Mutating a nanobody against a bacterial DUF2442 protein

Target, a bacterial DUF2442 domain-containing protein: MRTHKVLNITNTKLLDGYRIALSFDDGHQQIVDFTPFLSSSHHPCVRAYLDPSLFAQFDLRHGELVWGDFDLCFPIMDLYNNTLLHDGERLAVA

Starting binder, a nanobody: QVQLQESGGGLVQAGGSLRLSCAVSGSISSIASLDWYRQAPGKQRELVASLLLGGLTYYADSVKGRFTITRDNAKNTVYLQMNSLKPEDTAVYYCHAEVPRGRYSYEADDYWGQGTQVTVSS

The site lies on the target's strands, with hydrophobic L15, A21 and I31 among charged K13, D16 and R19 and polar N11, T12 and Q29. Numbering is sequential along each chain, not by an antibody scheme. All structures and binding effects here are computed, with nothing measured experimentally. Each variant is made from, and compared with, the parent sequence, meaning the best design so far. Mutations are always in the binder.

1. CDR2's G54 grazes target Q29. Would G to I at position 54 hurt binding? Prediction: Yes, badly. No reliable complex emerges. The loop may need glycine's small size or backbone flexibility, and isoleucine offers neither.

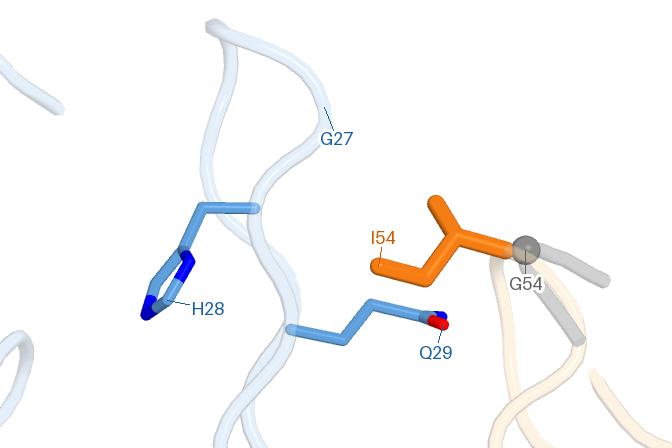
G to I at position 54, overlaid on the parent's pose near target G27, H28 and Q29, with the old side chain gray, the new orange and target residues blue. The close-ups each come from a single predicted structure, whose polar contacts are dashed; only those that persist from model to model count as bonds in the text.

2. Neighbouring G55 also brushes target Q29. What happens to affinity with G to A at position 55? Prediction: It falls, and the binding pose becomes uncertain. Alanine adds only a methyl group, so the cost may lie in restricting the loop's backbone.

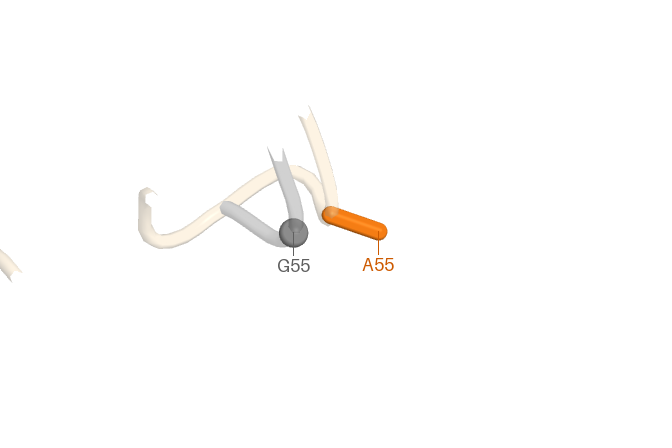
G to A at position 55, with no target residue near enough to draw.

3. CDR2's L56 rests against target Q29, Q30 and I31, with a backbone hydrogen bond to Q29. Is complex formation favoured by L to H at position 56? Prediction: It is strongly disfavoured. No dependable pose is found. A polar ring probably replaces leucine poorly against hydrophobic I31.

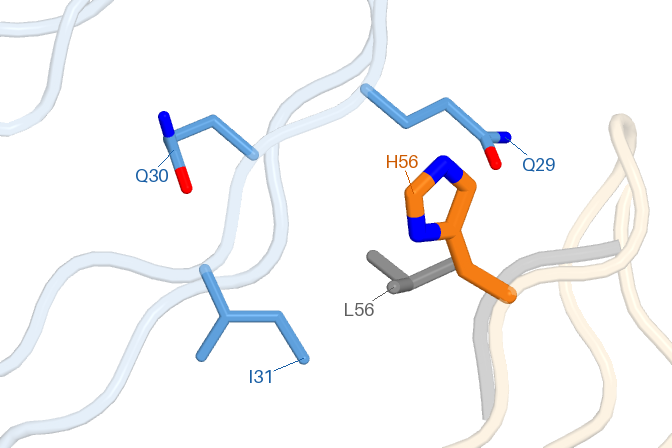
L to H at position 56, beside target Q29, Q30 and I31.

4. G54 lightly touches target Q29, as CDR3's H96 does target K13. How do G to A at position 54 and H to Y at position 96 affect the favourability of binding? Prediction: It drops sharply, leaving no convincing pose. This fits a need for glycine at 54, though the larger tyrosine could also be responsible.

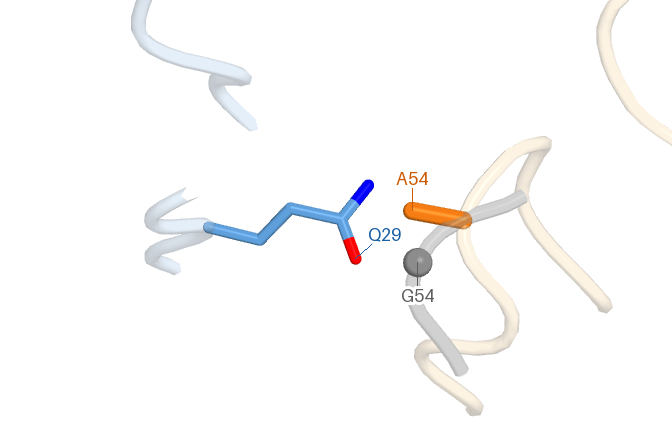
G to A at position 54, near target Q29.

5. CDR2's L52 packs against target A21 and Q29, and CDR3's Y106 against target D59. What do L to R at position 52 and Y to L at position 106 do to affinity? Prediction: They lower it greatly. The complex cannot be modelled with confidence. Arginine may be too long and charged beside A21, but the mutations' effects cannot be separated.

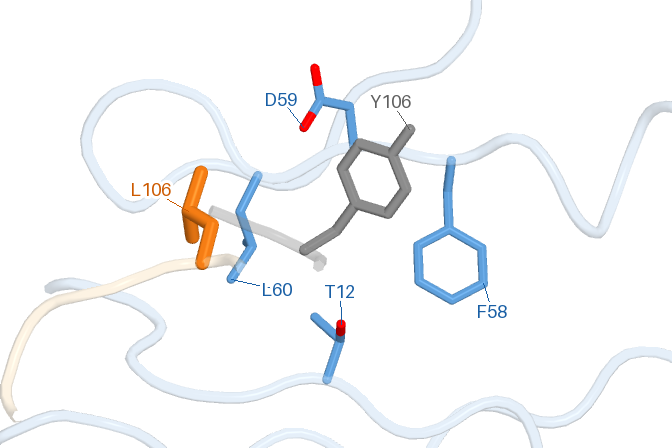
Y to L at position 106, overlaid on the parent's pose near target T12, F58, D59 and L60.

6. CDR2's L53 has no stable target contact, while L56 lies along target Q29 to I31. Would L to K at position 53 with L to F at position 56 hurt binding? Prediction: Yes, and the pose is unreliable. Phenylalanine is still hydrophobic, so shape may matter at 56, unless the lysine is to blame.

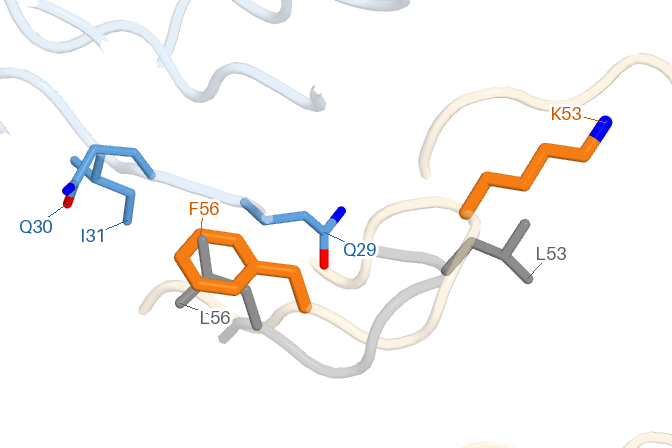
L to K at position 53 and L to F at position 56, near target Q29, Q30 and I31.

7. CDR1's D35 forms a salt bridge with target K13, and G54 skims target Q29. What happens to affinity with D to R at position 35 and G to S at position 54? Prediction: It falls steeply, with no trustworthy pose. Arginine would repel the lysine that aspartate attracts, and losing the glycine may add to the damage.

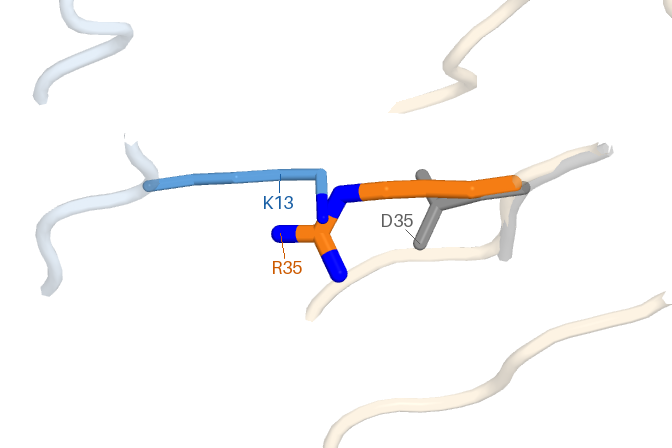
D to R at position 35, overlaid on the parent's pose beside target K13.

8. In CDR3, R103 grazes target T10 and Y106 leans on target D59. Is complex formation favoured by R to Q at position 103 and Y to H at position 106? Prediction: Favoured, and this variant becomes the parent sequence. H106 keeps the packing and adds a hydrogen bond to D59. Q103 has no lasting contact, but binder Y104 now packs against target T10 and forms a backbone-to-backbone hydrogen bond with it. The loop probably settles better, through either mutation or both.

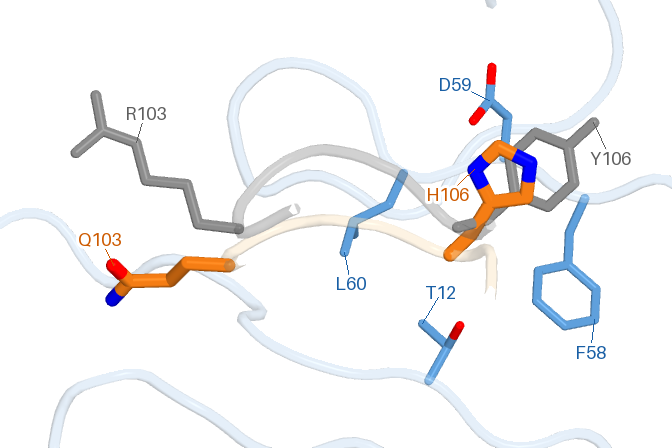
R to Q at position 103 and Y to H at position 106, with target T12, F58, D59 and L60.

9. CDR2's T57 brushes target I31, while Y58 packs against target L15, D16, R19 and I31 and hydrogen-bonds to D16 and R19. How do T to Y at position 57 and Y to K at position 58 affect the favourability of binding? Prediction: It goes far down, and no credible pose remains. Lysine likely covers this patch poorly and puts positive charge near R19, though the bulk at 57 may contribute.

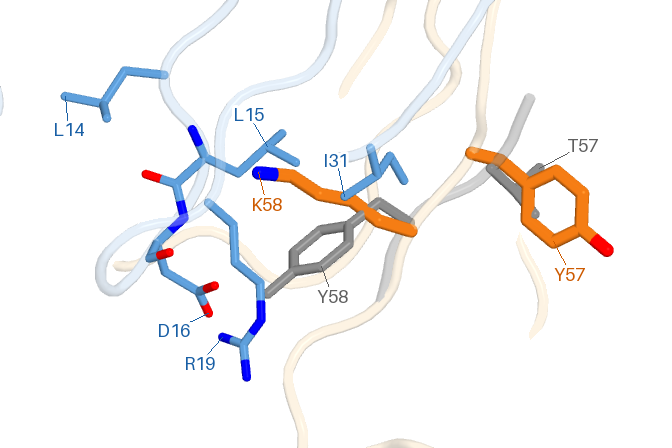
T to Y at position 57 and Y to K at position 58, overlaid on the parent's pose near target L15, D16, R19 and I31.

10. L53 now lightly touches target Q29, and Y58 covers the patch around target L15. What do L to K at position 53 and Y to K at position 58 do to affinity? Prediction: They lower it severely. The pose is again uncertain. Losing the ring is a plausible cause, but neither lysine is tested alone.

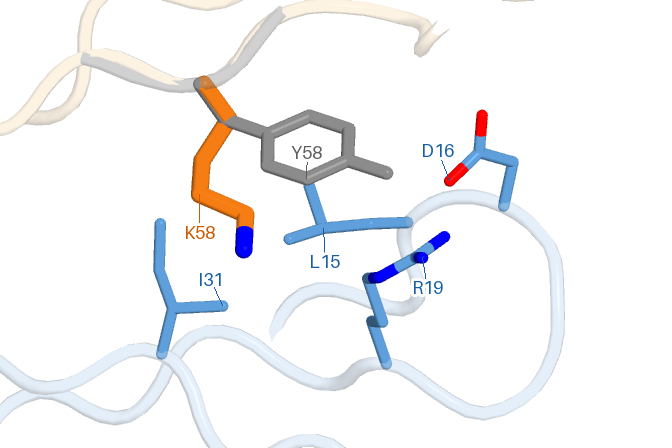
Y to K at position 58, overlaid on the parent's pose near target L15, D16, R19 and I31.

11. CDR1's S33 touches and hydrogen-bonds to target K13, the salt-bridge partner of D35. Would S to G at position 33 with D to H at position 35 hurt binding? Prediction: Yes, greatly. G33 loses steady contact, and H35 merely packs against K13. Binder Y37 gains a hydrogen bond to K13, but E98 loses its packing there, L52 leaves target A21, and Y104 loses its backbone bond to target T10. These weaker substitutes apparently cannot replace a salt bridge and serine's hydroxyl.

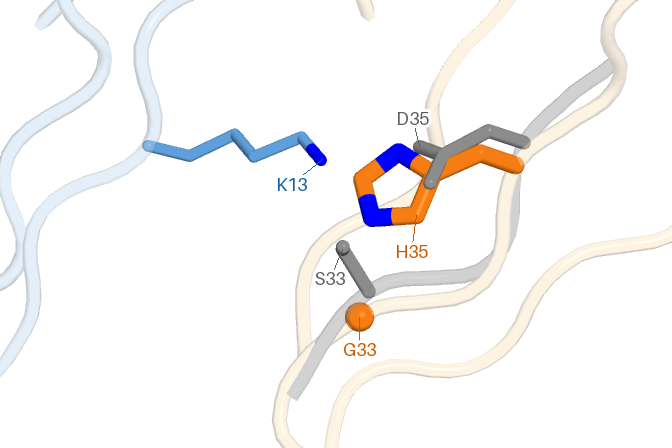
S to G at position 33 and D to H at position 35, around target K13.

12. Y58 both packs against the target and hydrogen-bonds to its D16 and R19. What happens to affinity with Y to F at position 58? Prediction: It holds about steady, and the parent sequence stays. F58 keeps the packing without the hydrogen bonds, while binder K64 comes near the like-charged target R19. The ring seems to matter more than the hydroxyl.

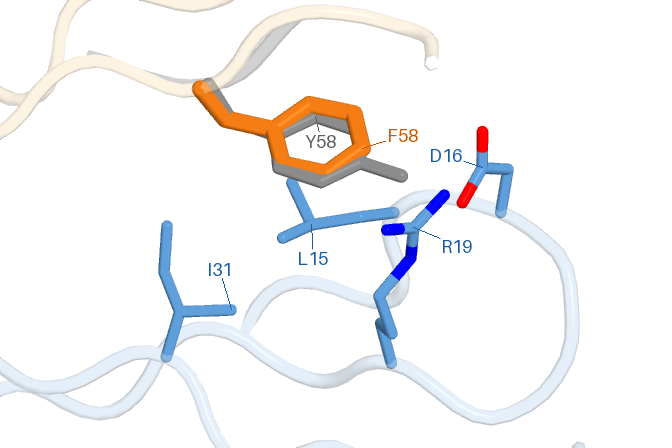
Y to F at position 58, against target L15, D16, R19 and I31.

13. CDR3's A108 makes no consistent target contact. Is complex formation favoured by A to K at position 108? Prediction: Favoured, and the mutation joins the parent sequence. Lysine hydrogen-bonds to the backbone of target T12, which alanine's side chain cannot do. That apparently outweighs losing L56's packing against target Q30 and Y104's backbone bond to target T10.

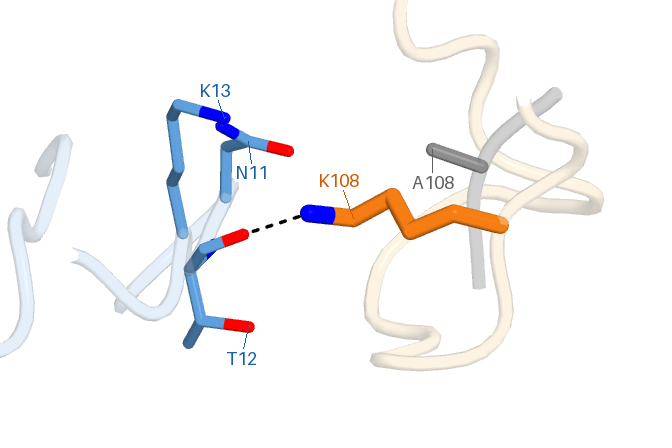
A to K at position 108, near target N11, T12 and K13.

14. CDR1's A32 grazes target N11, and Y58 retains its packing and hydrogen bonds. How do A to L at position 32 and Y to F at position 58 affect the favourability of binding? Prediction: It goes up, and both are carried forward. L32 still only grazes N11, and F58 packs without hydrogen bonding. K108 gains a hydrogen bond to N11, while L52 and Y104 lose packing against target A21 and T10, respectively. Phenylalanine alone is neutral in an earlier parent, hinting at a role for leucine, but the contacts offer no clear explanation.

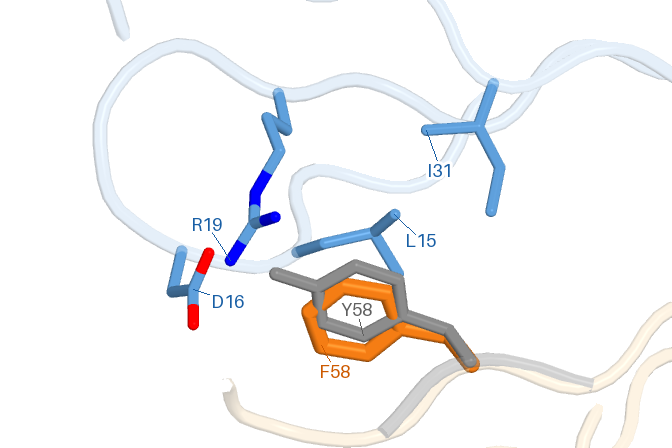
Y to F at position 58, with target L15, D16, R19 and I31.

15. CDR2's S50 lightly touches target K13 and L15, and G54 brushes target Q29. What do S to F at position 50 and G to H at position 54 do to affinity? Prediction: They lower it drastically, and no reliable complex forms. Phenylalanine may crowd the interface, and histidine may distort the glycine loop.

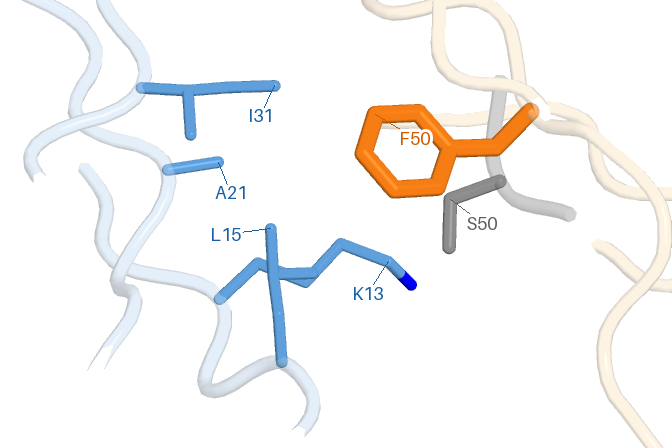
S to F at position 50, near target K13, L15, A21 and I31.

16. L32 skims target N11, while L56 packs against target Q29 and I31, its backbone bonded to Q29. Would L to T at position 32 with L to R at position 56 hurt binding? Prediction: Yes, considerably. T32 still skims N11. R56 touches I31 and hydrogen-bonds to Q29's backbone, but no longer packs against Q29. Binder L53 loses a backbone bond to Q29, although L52 and L53 gain packing against target A21 and N11, respectively. Disturbed CDR2 seating is a likely cause, though threonine may contribute.

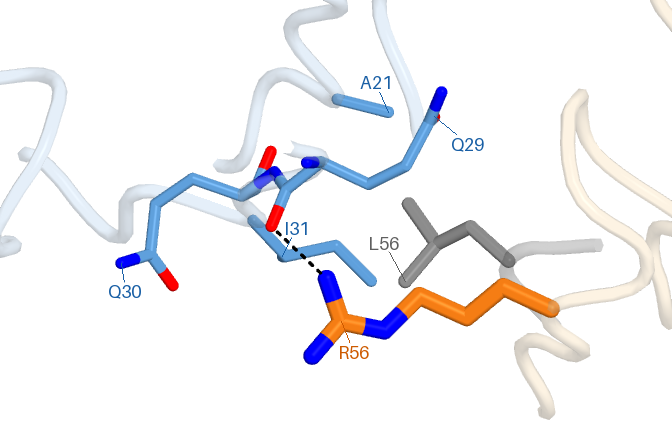
L to R at position 56, near target A21, Q29, Q30 and I31.

The best design is variant 14, with L32, F58, Q103, H106 and K108. It is predicted to bind far better than the starting nanobody, through a confidently modelled interface.

Final sequence: QVQLQESGGGLVQAGGSLRLSCAVSGSISSILSLDWYRQAPGKQRELVASLLLGGLTFYADSVKGRFTITRDNAKNTVYLQMNSLKPEDTAVYYCHAEVPRGQYSHEKDDYWGQGTQVTVSS

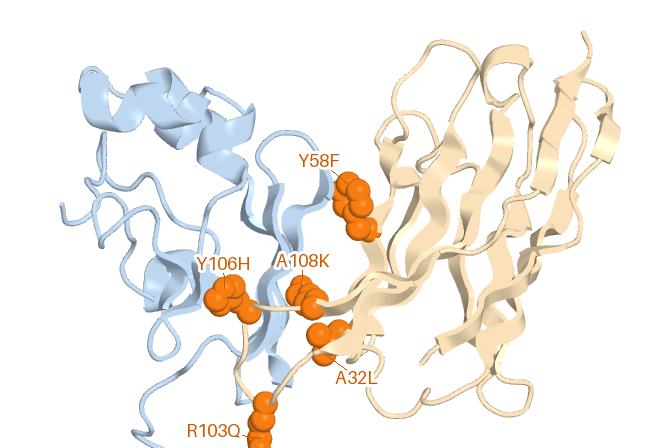
The final complex, target pale blue and binder pale orange, with side chains that differ from the start as orange spheres.

The predictions favour surrounding target K13 with acidic D35 and E98 and small, polar S33. They favour an aromatic ring at binder position 58, hydroxyl optional, over target L15, D16, R19 and I31, supported by framework L47 against L15 and framework D61 in a salt bridge with R19. Binder L53 and L56 make backbone hydrogen bonds to target Q29, and leucine is the preferred side chain tested at 56, beside I31. In CDR3, lysine at 108 supplies a long hydrogen-bond donor for target N11 and T12, while H106 ends up against target L60.

The predictions argue against replacing G54 or G55, however light their contacts, and against histidine at 56. With less certainty, since these mutations come in pairs, they also discourage removing the acid at 35, adding bulk at 50, or placing positive charge at 52, 53, 56 or 58.